Target sequence: MNTTKEAQEPLTLSSQEAAAMIPMGINQFRAAVRRGEIPHVKLGTKIRIPRRRFLDFINGEEES

Starting antibody Fv: VH: QVQLVQSGAEVKKPGASVKVSCKASGYTFILGFMHWVRQAPGQGLEWMGYIFPLNGVVKYNEKFKGKATMTSDTSASTAYMELSSLRSDDTAVYYCARAAGGYYSYLDYWGQGTTVTVSS VL: DIVMTQSPSTLSASVGDRVTITCKASQSISNYLAWYQQKPGKAPKLLISDASTLQSGVPSRFSGSGSGTEFTLTISSLQPDDFATYFCQQYYSLPRTFGQGTKLEIK

In silico complex, binder last:
Amino acid sequence: MNTTKEAQEPLTLSSQEAAAMIPMGINQFRAAVRRGEIPHVKLGTKIRIPRRRFLDFINGEEES
Amino acid sequence: QVQLVQSGAEVKKPGASVKVSCKASGYTFILGFMHWVRQAPGQGLEWMGYIFPLNGVVKYNEKFKGKATMTSDTSASTAYMELSSLRSDDTAVYYCARAAGGYYSYLDYWGQGTTVTVSS
Amino acid sequence: DIVMTQSPSTLSASVGDRVTITCKASQSISNYLAWYQQKPGKAPKLLISDASTLQSGVPSRFSGSGSGTEFTLTISSLQPDDFATYFCQQYYSLPRTFGQGTKLEIK
């Protein structure tokens, strides 16, 4: 039963998970993150993509 | 190296239309918010709106709804702004500018500007 | 719409002076404020984002401060290259709005 999927969504995405939501490959996605083109949080060498910010971003919506 | 190159100056008569282009390079075009800003002679800067090429979303300043139409061509990495029913007070320099880093609000790279002159 | 009001509208100063330009918002914009420099015949150039974050390649004599409704741009020791018009811009809400500009002239 997949009844809790939305209620249990992680607060962050991996680069692979986020790249799958837009028309680009993982290498292009990672390069875009390094150029500062994609919302991210860097923890040492690890990159996480904030889910809500990323979804708002790819929908072209303003945030304040 | 981010670069925005705009089309050349235009001289138009009242009632005509004009389409200004902004060719982008040096970043992932579909991930940048492309803004348009006008500057009338001797005046300040006025935000007109933006387009997000990934999904084609456009947000207009209410003042320019019906005057401006913003589009993009992802295959050409080019944004466009068309101004219709031109009047003499549409005379201005029109800039395209990119919003930075997942925040689409402050404008880190600007085109050189396109002068549109509307005179009879 | 959030009205951004700059003061002064024109500022005369000499090389070496410390100058301060202020920008007031008609409502709180948190720290969502940018400063731009524009020279005659040129596009604006981003100097500062998020009220105080200096952009890469911008000289350290430029600094920004403030939050909420009141913001300042400071040039600690004015250089010949700094004579230009300066604009603030809020990106807290749509429509985005600019201050009317401050023209910094050589005395």
């Amino acid at each position: 039963m997949n009844t809790t999927k939305e209620a249990q969504e992680p607060l962050t995405l991996s680069s692979q998970e986020a790249a799958a939501m837009i028309p680009m490959g993982i290498n292009q996605f990672r390069a875009a993150v390094r150029r500062g083109e994609i919302p991210h949080v860097k923890l040492g060498t690890k990159i996480r993509i904030p889910r809500r910010r990323f979804l708002d971003f790819i929908n072209g919506e303003e945030e304040s | 190296q981010v670069q925005l190159v705009q089309s050349g100056a235009e001289v138009k008569k009242p009632g005509a239309s004009v389409k200004v282009s902004c060719k982008a390079s040096g970043y992932t075009f579909i991930l940048g918010f492309m803004h348009w800003v006008r500057q009338a002679p001797g005046q300040g800067l006025e935000w007109m709106g933006y387009i997000f090429p990934l999904n084609g979303v456009v947000k207009y300043n209410e003042k320019f709804k019906g005057k401006a139409t913003m589009t993009s061509d992802t295959s050409a990495s080019t944004a466009y702004m068309e101004l219709s029913s031109l009047r003499s007070d549409d005379t201005a320099v029109y800039y395209c500018a990119r919003a930075a880093g997942g925040y689409y609000s402050y404008l880190d790279y600007w085109g050189q500007g396109t002068t549109v002159t509307v005179s009879s | 719409d959030i009205v951004m009001t700059q003061s002064p509208s024109t500022l005369s100063a000499s090389v070496g002076d410390r100058v301060t330009i202020t920008c007031k918002a008609s409502q709180s914009i948190s720290n969502y404020l940018a400063w731009y420099q524009q020279k005659p015949g040129k596009a604006p150039k981003l100097l500062i984002s998020d009220a105080s974050t200096l952009q890469s390649g911008v000289p350290s004599r430029f600094s920004g401060s403030g939050s909420g409704t009141e913001f300042t741009l400071t040039i600690s020791s004015l250089q010949p290259d700094d004579f230009a018009t300066y604009f603030c811009q809020q990106y807290y809400s749509l429509p985005r709005t600019f201050g009317q500009g401050t023209k910094l002239e050589i005395k």

The target was an excisionase-family DNA-binding protein from Brevibacterium. The site combined a hydrophobic patch (P23, M24, I38, F57 and I58), a polar edge at R35 to E37, and an acidic tail running from G60 to S64. Antibody residues are labelled VH or VL and numbered sequentially along each chain; unlabelled residues are the target's. Every structure, and every gain, loss or tie described here, was computed rather than measured.

The first design changed VH T to D at position 28, L to F at 31 and G to P at 101. The threonine had hydrogen-bonded to R35 and E37, the leucine had lain against M24, E37, I38 and F57, and the glycine had made a backbone hydrogen bond with G36. The predicted effect was strongly negative. No reliable pose emerged, so contacts could not explain the loss, and no single substitution could be blamed.

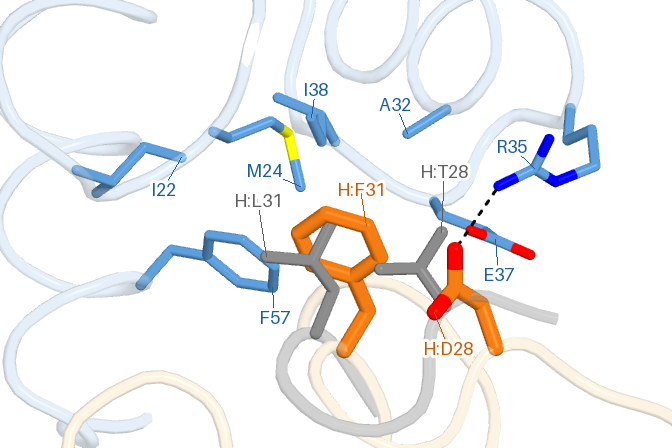
VH L to F at 31 and T to D at 28 near M24, R35, E37 and F57, with old side chains gray, new ones orange and target residues blue. In every panel, a dashed line is a polar contact in that particular model; the discussion ignores those that don't recur across predictions.

VH N55 hydrogen-bonded to the backbone of I58 and N59. Changing N to L at position 55 was expected to reduce affinity sharply. The complex could not be modelled with confidence, but leucine cannot make those side-chain bonds, which probably mattered.

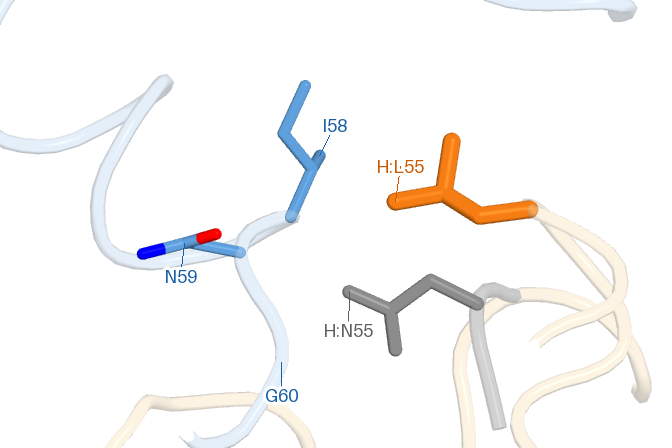
VH N to L at 55, beside I58, N59 and G60.

Next came VH G to H at position 101, replacing the backbone partner of G36. The calculation disfavored it. Histidine bonded to the G36 backbone and touched E37, but contacts elsewhere, including the VH K59 salt bridge to E61, disappeared. The added bulk may have displaced the surrounding loops.

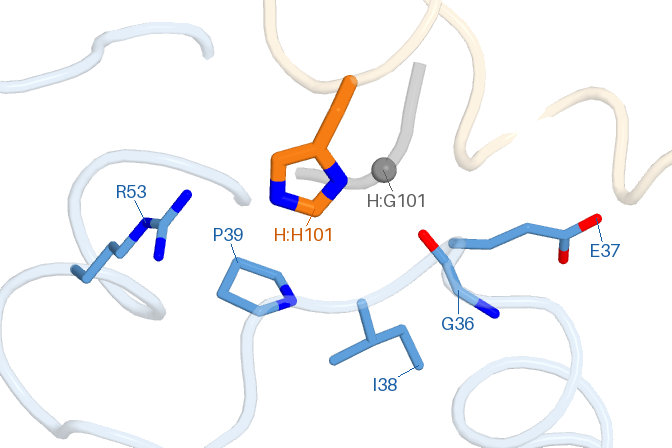
VH G to H at 101, near G36 and E37.

VH Y to R at position 50 replaced a tyrosine bonded to the G60 backbone. This was predicted to destabilize the complex. Arginine kept that bond and paired with E62, but the bridge from VH K59 to E61 and a bond from VL Y92 to S64 were lost, apparently a poor exchange.

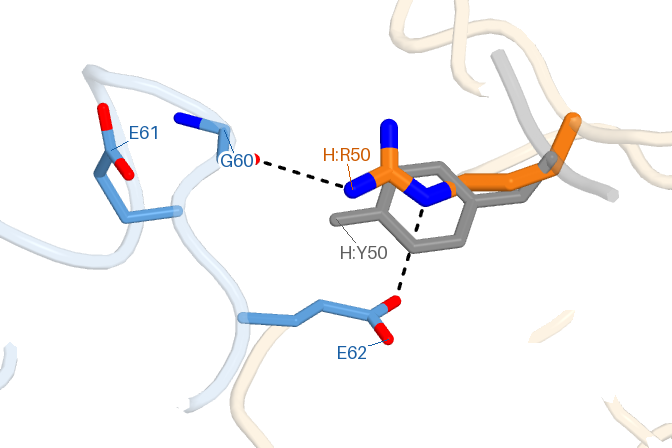
VH Y to R at 50, with G60, E61 and E62.

VL Y32 only grazed S64. Substituting Y to R at position 32 left predicted affinity about the same, and the parent sequence was retained. Arginine found no lasting partner, and the VL Y92 bond to S64 vanished, suggesting that this bond contributed little.

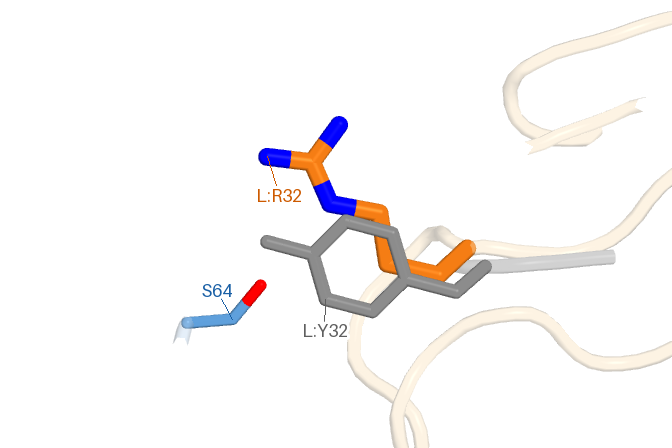
VL Y to R at 32, near S64.

VH S to R at position 105 replaced a serine with no persistent target contact. It was expected to enhance affinity and entered the parent sequence. Arginine lay along E62, E63 and S64 and bonded to the E63 backbone, while VH Y103 gained contact with P39. Its reach and positive charge plausibly suited the acidic tail, although no salt bridge appeared.

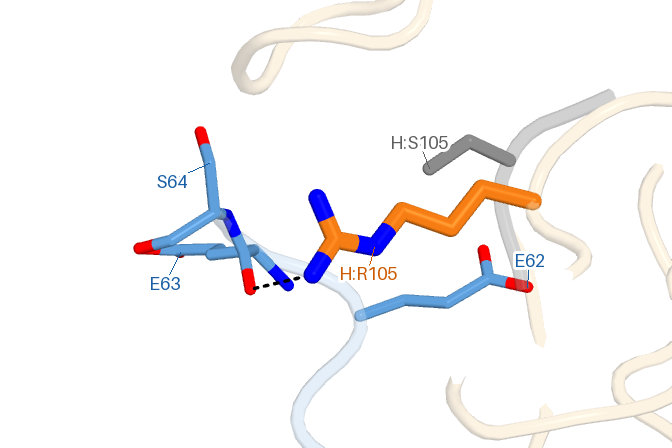
VH S to R at 105, alongside E62, E63 and S64.

VH F52 rested on F57, I58 and G60. With F to H at position 52, the design was expected to be a weaker binder. Histidine bonded to the F57 backbone but let go of I58, and bonds to the tail backbone were lost. A polar ring seemed less suited to this hydrophobic surface.

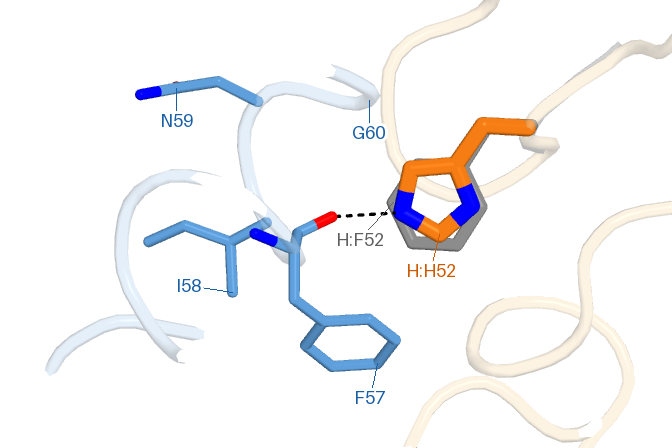
VH F to H at 52, near F57, I58 and G60.

Another design combined VH T to D at position 28, Y to G at 103 and Y to F at 104. The old residues had, respectively, bonded to R35 and E37, engaged P39 and R53, and brushed G36. The calculation strongly disfavored it. Aspartate bonded to Q28 and formed a salt bridge with R35 but sat near the like-charged E37; glycine lost contact, and phenylalanine touched G36. Repulsion and lost packing could both have contributed.

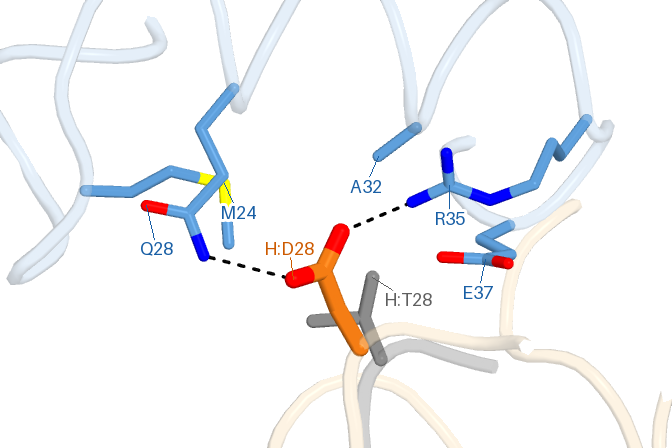
VH T to D at 28, among M24, Q28, R35 and E37.

VH F to L at position 33 removed a ring that touched F57, G60 and E62. The predicted effect was negative. Leucine made no sustained contact, and VH Y50 and VH K59 lost interactions with the tail, so the ring's size and shape probably mattered.

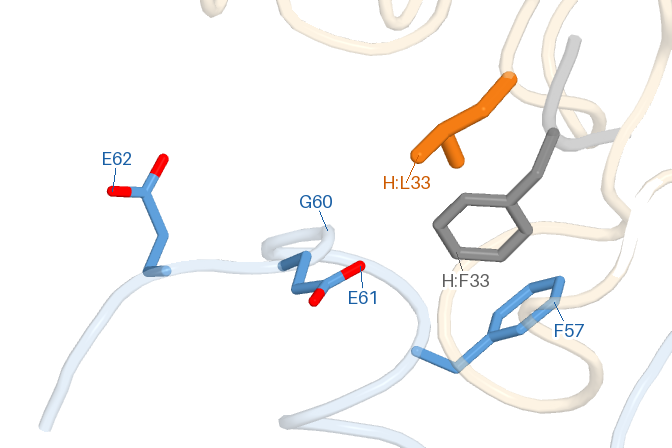
VH F to L at 33, near F57, G60 and E62.

The next design made VH A to V at position 100, VH Y to L at 103 and VL I to V at 29. The alanine had skimmed G36 and E37, the tyrosine had engaged P39 and R53, and the isoleucine had lacked a target partner. The combination was predicted to stabilize the complex and became the parent sequence. The pose shifted: VH V100 met E37, VH L103 met E61 and E62, and VH G101 formed a backbone bond with E37, while VL V29 stayed off the interface. The new arrangement presumably fitted better, though individual contributions could not be separated.

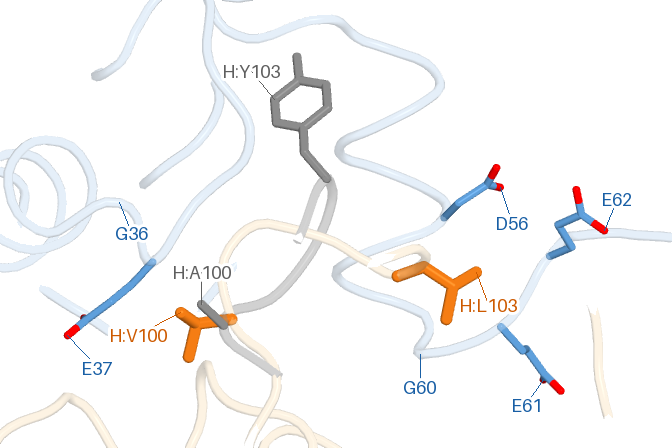
VH Y to L at 103 and A to V at 100 near E37, E61 and E62, with the old binder superimposed on the new pose.

VH Y106 had no regular contact with the target. Changing Y to H at position 106 was favored by the calculation and carried forward. Histidine had none either, but VH Y50 regained E62 and VH L54 reached I22, while VH Y104 lost a bond to E62. The benefit was perhaps indirect, through loop shape.

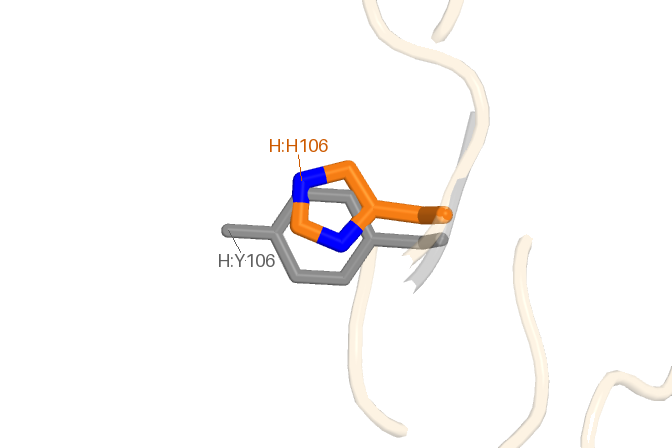
VH Y to H at 106, with no target residue close enough to draw.

Then came VH V to G at position 100, L to Y at 103 and H to Y at 106. The valine had touched E37, the leucine had by now spanned D56, F57 and G60 to E62, and the histidine had lacked a partner. This was expected to be a much weaker binder. Glycine lost contact, VH Y103 returned to P39 and R53, and the VH G101 bond to E37 broke. Together the substitutions seemed to undo the rearranged interface.

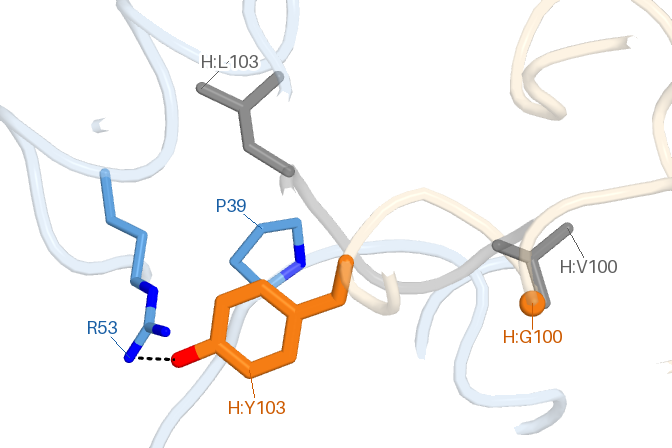
VH L to Y at 103 and V to G at 100, with P39 and R53 drawn and the old binder superimposed on the new pose.

VH G to E at position 101, VH Y to R at 104 and VL L to G at 94 were tried together. The glycine had bonded to E37, and the other two had held E62 and E63. The predicted effect was large and negative. Glutamate lay against G36 through P39, arginine found no stable partner, and VL G94 scarcely reached E62. A loosened tail and an acid beside E37 were both plausible causes.

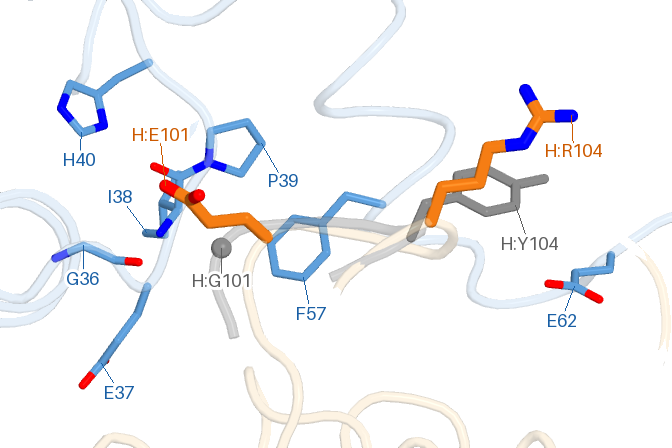
VH G to E at 101 and Y to R at 104, with E37, P39, F57 and E62.

VH F to H at position 52 was repeated in the updated parent sequence, where the ring still covered F57, I58 and G60. It was expected to reduce affinity greatly. Histidine again traded I58 packing for a bond to the F57 backbone, strengthening the inference that hydrophobic contact mattered more here.

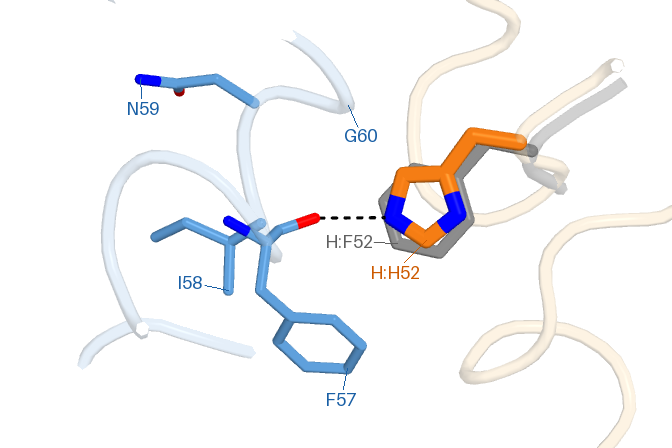
VH F to H at 52, beside F57 through G60.

VH G102 lightly touched P39 and F57. Changing G to L at position 102 was predicted to destabilize the complex severely. Leucine reached P39 and H40, but VH Y50, VH L54 and VH V57 each lost an interaction. Making room for it probably pulled CDR-H2 out of position.

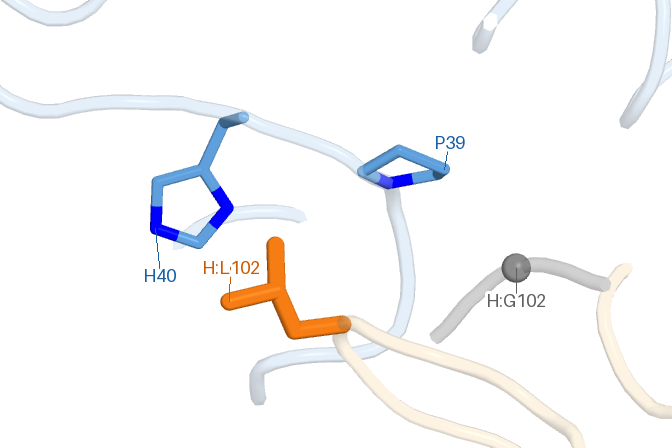
VH G to L at 102 near P39 and H40, with the old binder superimposed on the new pose.

A further design changed VH Y to P at position 27, F to M at 52 and G to E at 102. The tyrosine had grazed E37, the phenylalanine had covered F57, I58 and G60, and the glycine had skimmed P39 and F57. It was heavily disfavored by the calculation. Proline touched E37 and glutamate paired with R53, but methionine missed F57. Losing the ring or the glycine could have been responsible, given the single substitutions at those positions.

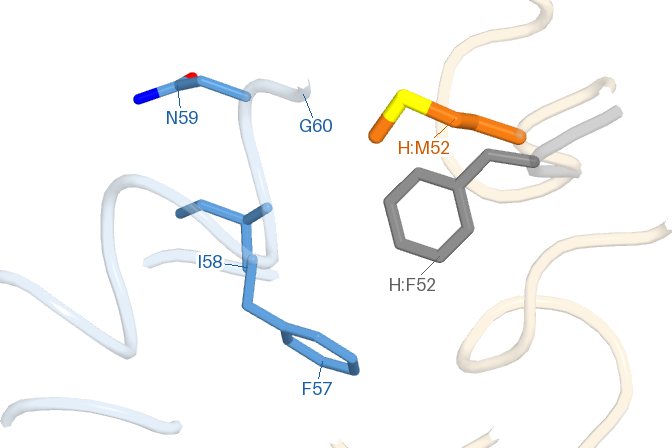
VH F to M at 52, near F57, I58, N59 and G60.

VH K to I at position 59, VH G to K at 101 and VL L to K at 94 replaced, respectively, the salt-bridge partner of E61, the backbone partner of E37 and a leucine holding E62 and E63. The design was expected to be a far weaker binder. VH K101 kept the backbone bond and touched G36 through P39, but VH I59 hardly reached E61 and VL K94 disengaged. Lost hold on the tail likely contributed, as might crowding at VH 101.

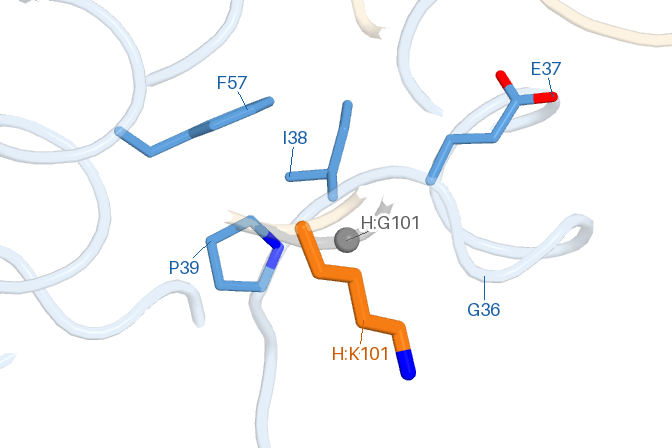
VH G to K at 101, beside G36, E37, I38 and P39.

The best design overall had this sequence: VH: QVQLVQSGAEVKKPGASVKVSCKASGYTFILGFMHWVRQAPGQGLEWMGYIFPLNGVVKYNEKFKGKATMTSDTSASTAYMELSSLRSDDTAVYYCARAVGGLYRHLDYWGQGTTVTVSS VL: DIVMTQSPSTLSASVGDRVTITCKASQSVSNYLAWYQQKPGKAPKLLISDASTLQSGVPSRFSGSGSGTEFTLTISSLQPDDFATYFCQQYYSLPRTFGQGTKLEIK

It carried VH V100, VH L103, VH R105, VH H106 and VL V29. Its interface was modelled with confidence, and it was expected to be a much stronger binder than the starting antibody.

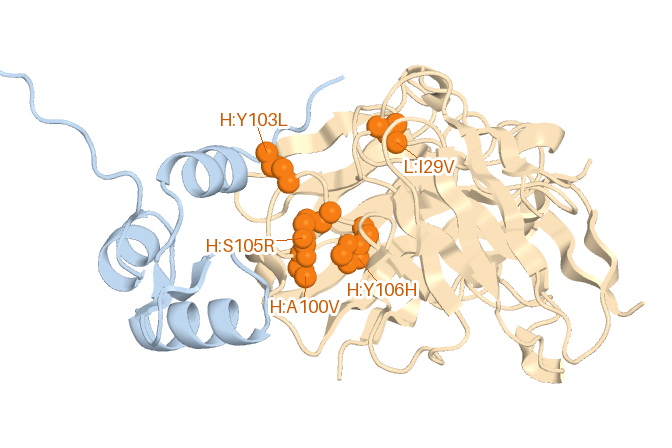
The final complex, with the target pale blue, the binder pale orange and side chains that differ from the start as orange spheres.

The predictions favored hydrophobic side chains over the patch around F57 and I58, supplied by VH L31, VH L54 and the aromatic rings of VH F33 and VH F52. Around them, VH T28 and VH N55 provided neutral hydrogen-bonding groups. The acidic tail was held by salt bridges from VH K59 and VL R96, and by packing and backbone bonds involving VH Y50, VH Y104 and VL L94.

In CDR-H3, the calculation preferred valine at 100 together with leucine at 103, glycines at 101 and 102, arginine at 105 and histidine at 106, although the last two made no steady contact in the final model. It argued against bulk at those glycines, replacing the rings at VH 33 or VH 52, removing the amide at VH 55, and adding charge at the expense of existing contacts, even beside the acidic tail.